A lone tryptophan sits on a strand at this site on a PemK/MazF family toxin from Bacteroidota, part of a type II toxin-antitoxin system. The site also takes in a serine-tyrosine-proline loop and a helix rich in acidic residues. The binder is a nanobody, and both chains are numbered sequentially, with no antibody scheme. All structures and binding outcomes here are computed predictions, with no measurements behind them.

Target: MVINQYDVALVSSEPTAGGDVRPPRPCVIISPNEMNRQVDTLVVAPMTVTSKSYPSRVPVRSNGHTGWVVLDQIRTVDRQQVSQVLGRLSQDETDEIKQVIKELFVD

Starting nanobody: QVQLVESGGGLVQAEGSLRLSCLVSGDISSIYLLGWYRQAPGKQREFVARINDDDYTLYADSVRGRFTISKDNSKKTLYLQMGSLQPEDTAVYYCRLYDGNAYWGQGTQVTVSS

Predicted starting complex, target first:
């Protein structure tokens, strides 16, 4: 499975100690393609249906779904946790994400 | 169809002040972000400031403390109050609306003389 930066992907969580499995949730792949091709881990930002308009959150409408990319919850996941690539964000959406990342994390 | 019309640009001396306006019209999604960008000759367009639906603001480091973004929802107008202007602030300033799609105005020229 090819996983590219700014893909929207279904990411499963690790099972709990009790064996409970949470449903996979959509996430945006934030890690660059050089990393995505060489390393077993990915950096992702989760997506949610509703959110306050915090500076760290980006509204998106790609694939007919309205939601929020939650950049204040960026995390690493194992490549094996990605079950499906659902699509890609638009250029306008990725440009907005890049801008927010720059202003939040890069001096 | 979203339209953005900037106004308020002009020539100003260093340390001066200027206020830009952006009138927003057309069919807008219920969730949107408004902001200002600028482009100096020979440079890429760069972020200046943004204001979100809940009035959270974000500023580029180069303008923080000197510029203030605000909006008036009843007038559908975005503002940029620019203070302590320097020659490096010389650029075409663009209003931007983002609602999943990006919309840009035509720009207004700001020129800061030394």
């Amino acid at each position: 499975m090819v996983i590219n930066q700014y893909d929207v992907a279904l990411v499963s969580s690790e099972p709990t100690a009790g064996g409970d499995v949470r449903p996979p949730r959509p996430c945006v792949i934030i890690s660059p393609n050089e990393m995505n091709r060489q390393v077993d881990t990915l950096v992702v930002a989760p997506m949610t249906v509703t959110s306050k308009s915090y500076p760290s959150r980006v509204p998106v409408r790609s694939n007919g779904h309205t939601g929020w990319v939650v950049l204040d919850q960026i995390r690493t996941v194992d490549r094996q946790q990605v079950s499906q690539v659902l699509g890609r964000l638009s250029q306008d959406e990725t440009d907005e994400i890049k801008q927010v990342i720059k202003e939040l994390f890069v001096d | 169809q979203v339209q953005l019309v900037e106004s308020g640009g002009g020539l100003v001396q260093a340390e001066g002040s200027l206020r830009l306006s952006c009138l927003v019209s057309g069919d807008i999604s219920s969730i949107y972000l408004l902001g200002w960008y600028r482009q100096a000759p020979g440079k890429q367009r760069e972020f200046v400031a943004r204001i979100n639906d809940d009035d959270y603001t974000l500023y580029a480091d180069s303008v923080r403390g000197r510029f203030t973004i605000s909006k008036d929802n009843s007038k559908k107008t975005l503002y940029l109050q620019m203070g302590s202007l320097q020659p490096e602030d010389t650029a075409v300033y663009y209003c931007r609306l983002y609602d999943g799609n990006a919309y840009w105005g035509q720009g207004t020229q700001v020129t800061v003389s030394s």

The starting nanobody is the first lead. Its CDR2 lies along the target loop S53 to P55, its R50 and R96 form salt bridges with target E96, and its Y98 lies between target P59 and the helix.

With S29Q, in CDR1, predicted binding is essentially unchanged. The serine only grazes target R61, and the longer glutamine finds no lasting partner, so S29 stays.

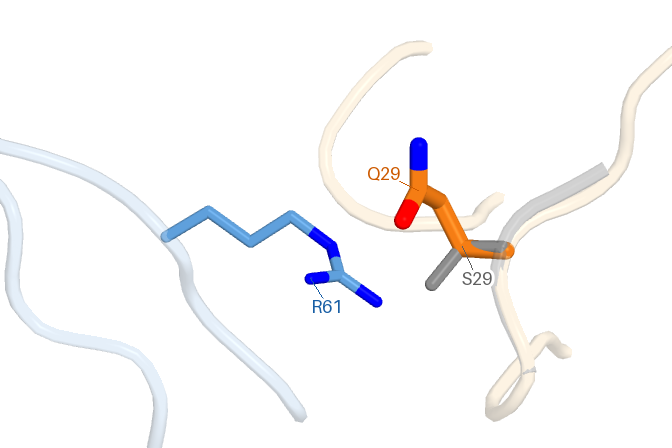
S29Q beside target R61, with the old side chain in gray, the new one in orange and target residues in blue. Throughout, dashed lines are the polar contacts of just the one model drawn; the text goes by what most predictions agree on, which may be fewer bonds.

L58Y, in CDR2, is expected to help. The leucine rests against target E103, while the tyrosine also reaches target P55. Aromatic rings sit well against proline, which may outweigh losses elsewhere, including the hydrogen bond from binder R50 to the P55 backbone. This mutant becomes the current lead.

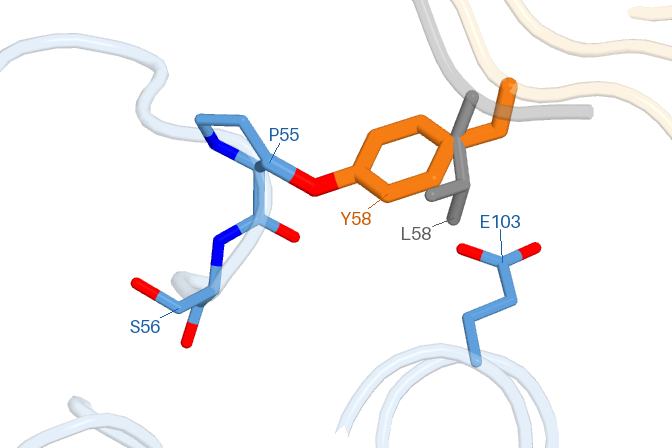
L58Y with target P55, S56 and E103.

For S29Y+Y98V, predicted affinity is far lower. In the current lead, Y98 of CDR3 touches target V58, P59, D92, E93 and E96 and hydrogen-bonds to the P59 backbone, while binder S29 is peripheral. Valine is probably too short to span strand and helix, but the mutant cannot be placed reliably and neither mutation is isolated. Both are dropped.

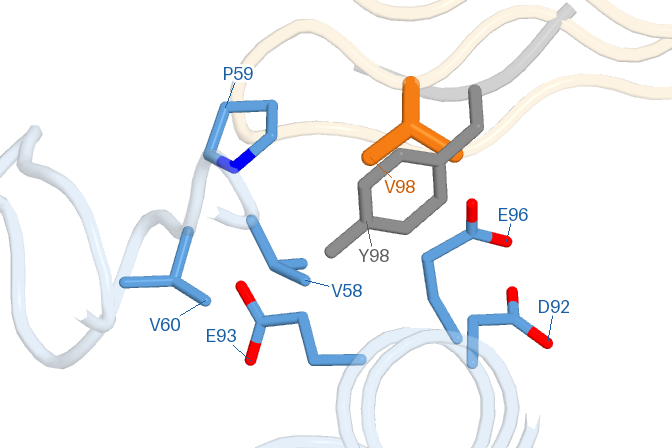
Y98V with target V58, P59, D92, E93 and E96.

I31W+G100Y is predicted to be strongly deleterious. Binder I31, in CDR1, leans on target W68, and G100, in CDR3, skims target P59, R61 and the start of the helix. Large rings may not fit at one or both positions, though there is no dependable model of the complex to show it. The current lead stands.

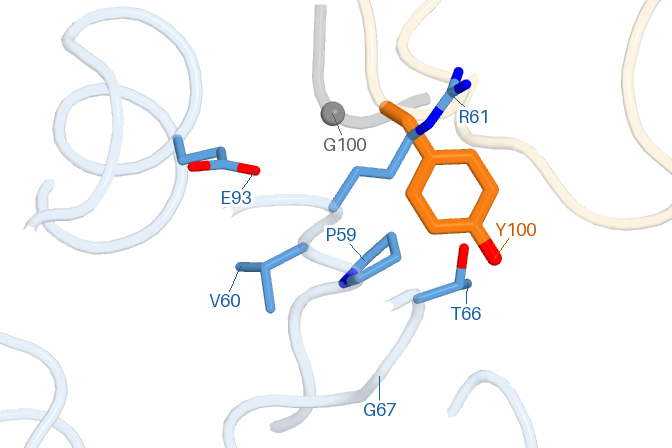
G100Y laid onto the earlier design's pose, near target P59, V60, R61 and E93.

R50L, in CDR2, is expected to hurt badly. The arginine forms salt bridges with target E96 and E103, and the leucine mutant has no convincing binding mode. Losing a positive charge opposite the acidic helix is the likely cause, and R50 is retained.

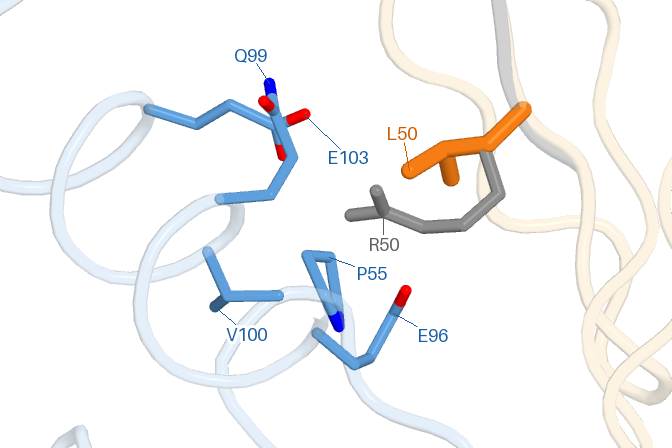
R50L laid onto the earlier design's pose, near target P55, E96 and E103.

I31T is predicted to be neutral. Threonine lies against target W68 as isoleucine does, suggesting that a smaller, more polar branched side chain serves equally well. The current lead keeps I31.

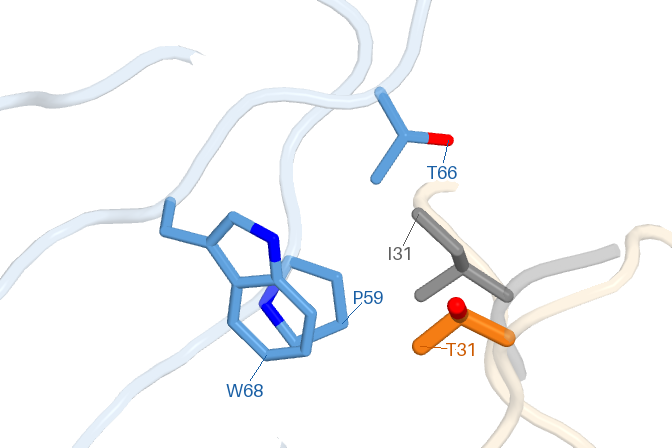
I31T with target P59, T66 and W68.

Predicted binding is improved by N52R, in CDR2. The asparagine hydrogen-bonds to the backbone of target S53. Arginine bonds to S53 and to the backbone of target Y54, P55 and R57, and also lies against Y54 and P55. Its reach and its donor-rich guanidinium group appear to suit the loop's carbonyls, even though binder D54 gives up its bond to S53. Binder Y58 also gains a hydrogen bond to target D107. N52R is carried forward.

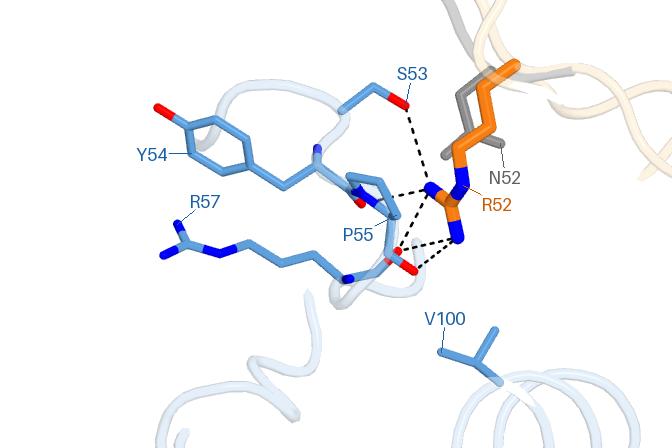
N52R with target S53, Y54, P55 and R57.

Y56I, also in CDR2, lowers predicted affinity. The tyrosine covers target P55, whereas isoleucine holds no stable contact, and binder R52 loses its hydrogen bond to target S53. A flat ring seems the better match for this loop, so Y56 stays.

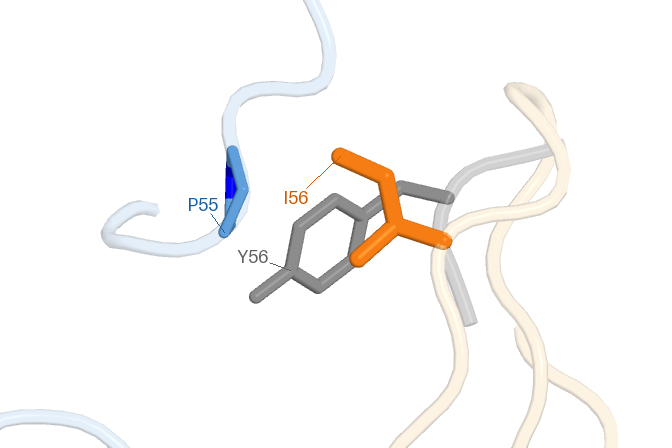
Y56I beside target P55.

With Y58F+D99S, predicted binding is sharply reduced. Phenylalanine lacks the hydroxyl with which binder Y58 can bond to target D107, and serine replaces a CDR3 aspartate whose backbone bonds to target R61. Removing a negative charge near that arginine could matter, but the mutant's placement is too uncertain to separate the effects. Neither mutation is kept.

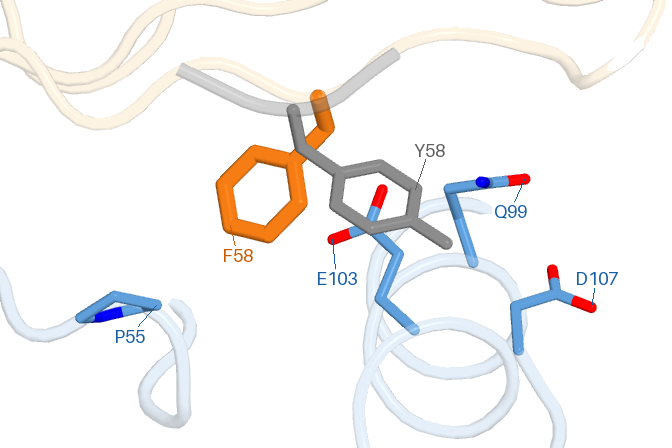
Y58F with target P55, Q99, E103 and D107.

I31T+D55R is predicted to be beneficial. Binder position 31 eases away from target P59 and W68, and position 55, in CDR2, has no persistent contact before or after. Elsewhere, binder R52 and Y56 settle against target S53, Y56 regains target Y54, and binder D61 is no longer close to the like-charged target D107. Since I31T alone is neutral in an earlier lead, D55R may be responsible, perhaps through overall charge or loop shape. Both mutations join the current lead.

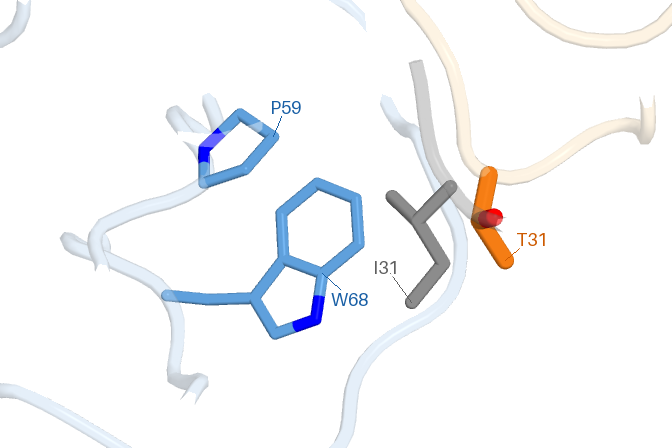
I31T with target P59 and W68.

Predicted affinity is much lower for R52K. Lysine keeps the charge and the contact with target P55 but loses the arginine's hydrogen bonds along the loop, and binder Y56 slips off target S53 and Y54. The position seems to need guanidinium geometry beyond charge alone, and R52 remains.

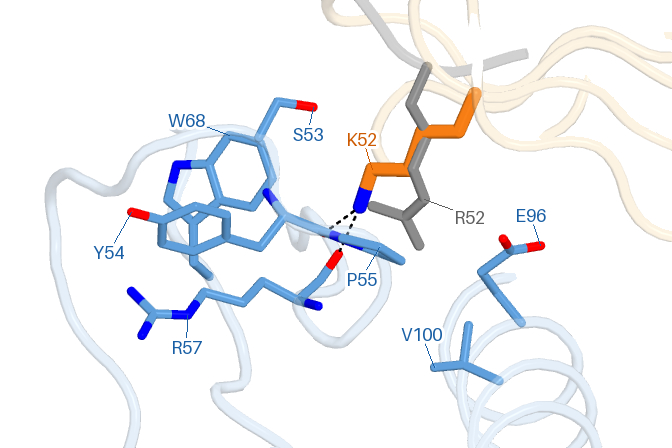
R52K with target S53, Y54, P55 and R57.

R50Y greatly reduces predicted binding and is discarded. Tyrosine cannot replace the salt bridges to target E96 and E103, and no trustworthy complex emerges. As with leucine, the missing charge is a plausible explanation.

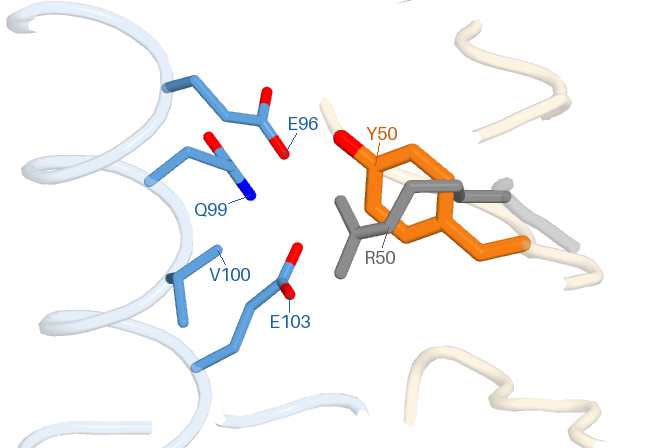
R50Y with target E96, Q99, V100 and E103.

N101Q, in CDR3, is expected to make little difference. Either amide only brushes target R61 and D92, so the extra methylene has little to act on. The current lead keeps N101.

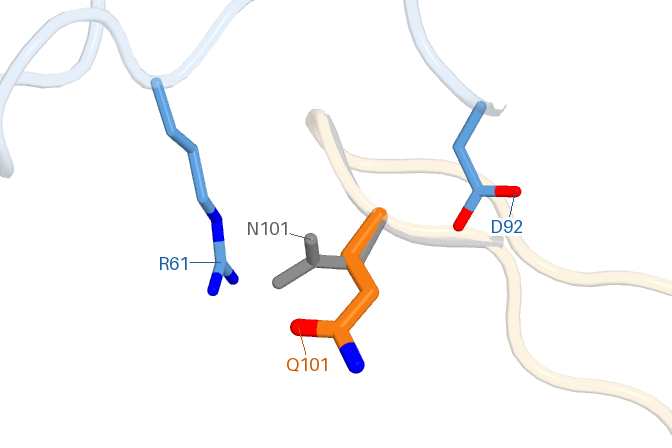
N101Q with target R61 and D92.

Y58N leaves predicted binding about the same. Asparagine gives up the hydrogen bond to target D107 but makes one to target E103 and stays in contact with it. The new bond may offset both that loss and the return of binder D61 to the vicinity of D107. Y58 is retained.

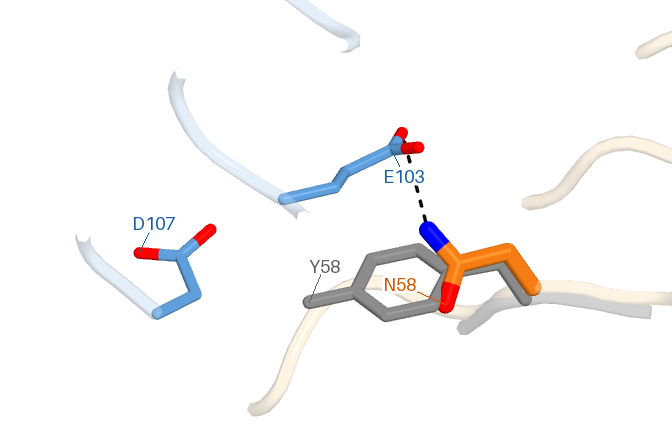
Y58N with target E103 and D107.

G100F is predicted to be highly deleterious. The glycine passes lightly over the target's strand and helix, while phenylalanine presses on target P59, V60 and R61. Binder L33 then loses P59, and binder R52 and Y56 no longer pack against target S53. The ring may wedge the partners apart, and it is not adopted.

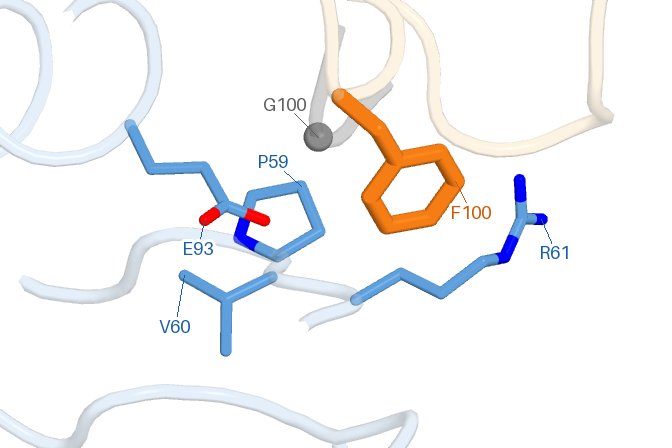
G100F with target P59, V60, R61 and E93.

R52K+Y98W is expected to hurt considerably. Lysine gains a salt bridge to target E103 but holds the loop only at P55. Tryptophan preserves the tyrosine's contacts except for target V58. R52K alone carries a large predicted penalty, so the effect of Y98W is unresolved. The current lead is unchanged.

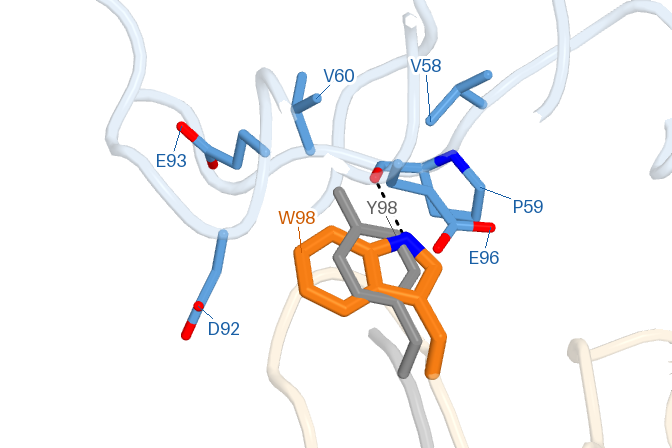
Y98W with target V58, P59, D92, E93 and E96.

With G100D, predicted affinity falls steeply. Where glycine makes only light contact, aspartate pushes against target V60 and R61 and brings its negative charge near target E93, while binder R52 and Y56 lose target S53. Repulsion may contribute, but the uncharged phenylalanine result points to lack of room as the shared problem. G100 stays.

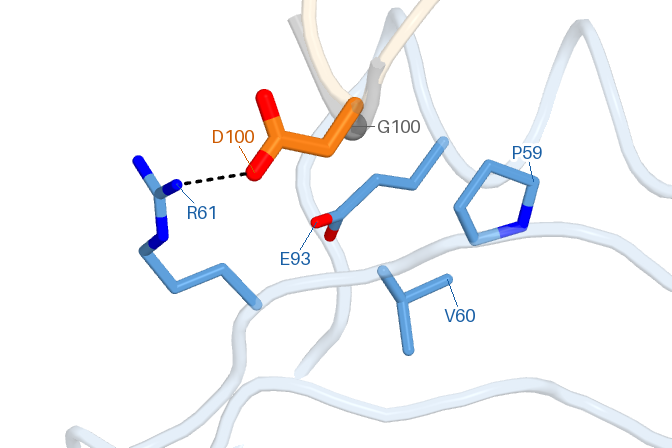
G100D with target P59, V60, R61 and E93.

The best design overall is I31T+N52R+D55R+L58Y. Its predicted binding is far better than that of the starting nanobody, and its interface is modelled with confidence.

Final nanobody: QVQLVESGGGLVQAEGSLRLSCLVSGDISSTYLLGWYRQAPGKQREFVARIRDDRYTYYADSVRGRFTISKDNSKKTLYLQMGSLQPEDTAVYYCRLYDGNAYWGQGTQVTVSS

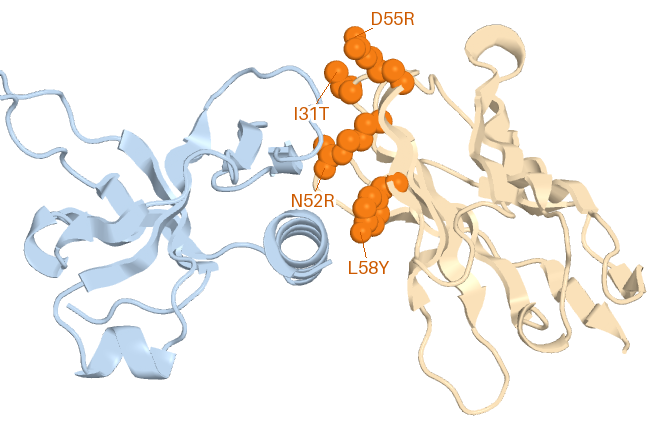
The final complex, with the target in pale blue, the binder in pale orange and side chains that differ from the start as orange spheres.

The predictions favor a binder that meets the acidic helix with positive charge and the neighboring loop with hydrogen bonds and a ring. On the helix, binder R50 pairs with target E96 and E103, supported at E96 by binder R96, which is not varied here. Along target S53 to R57, the preferred binder residues are arginine at 52 and tyrosine at 56. Binder position 58 does well with tyrosine or asparagine, each able to donate a hydrogen bond to a target carboxylate.

In CDR3, the favored arrangement keeps Y98 across strand and helix, D99 beside target R61 and glycine at 100, although the case for Y98 and D99 rests on contacts and double mutants. Binder positions 29, 31 and 101 tolerate modest polar substitutions, and arginine at 55 may help indirectly. The changes to avoid are an uncharged residue at 50, lysine at 52, isoleucine in place of the ring at 56, and a bulky or acidic side chain at 100.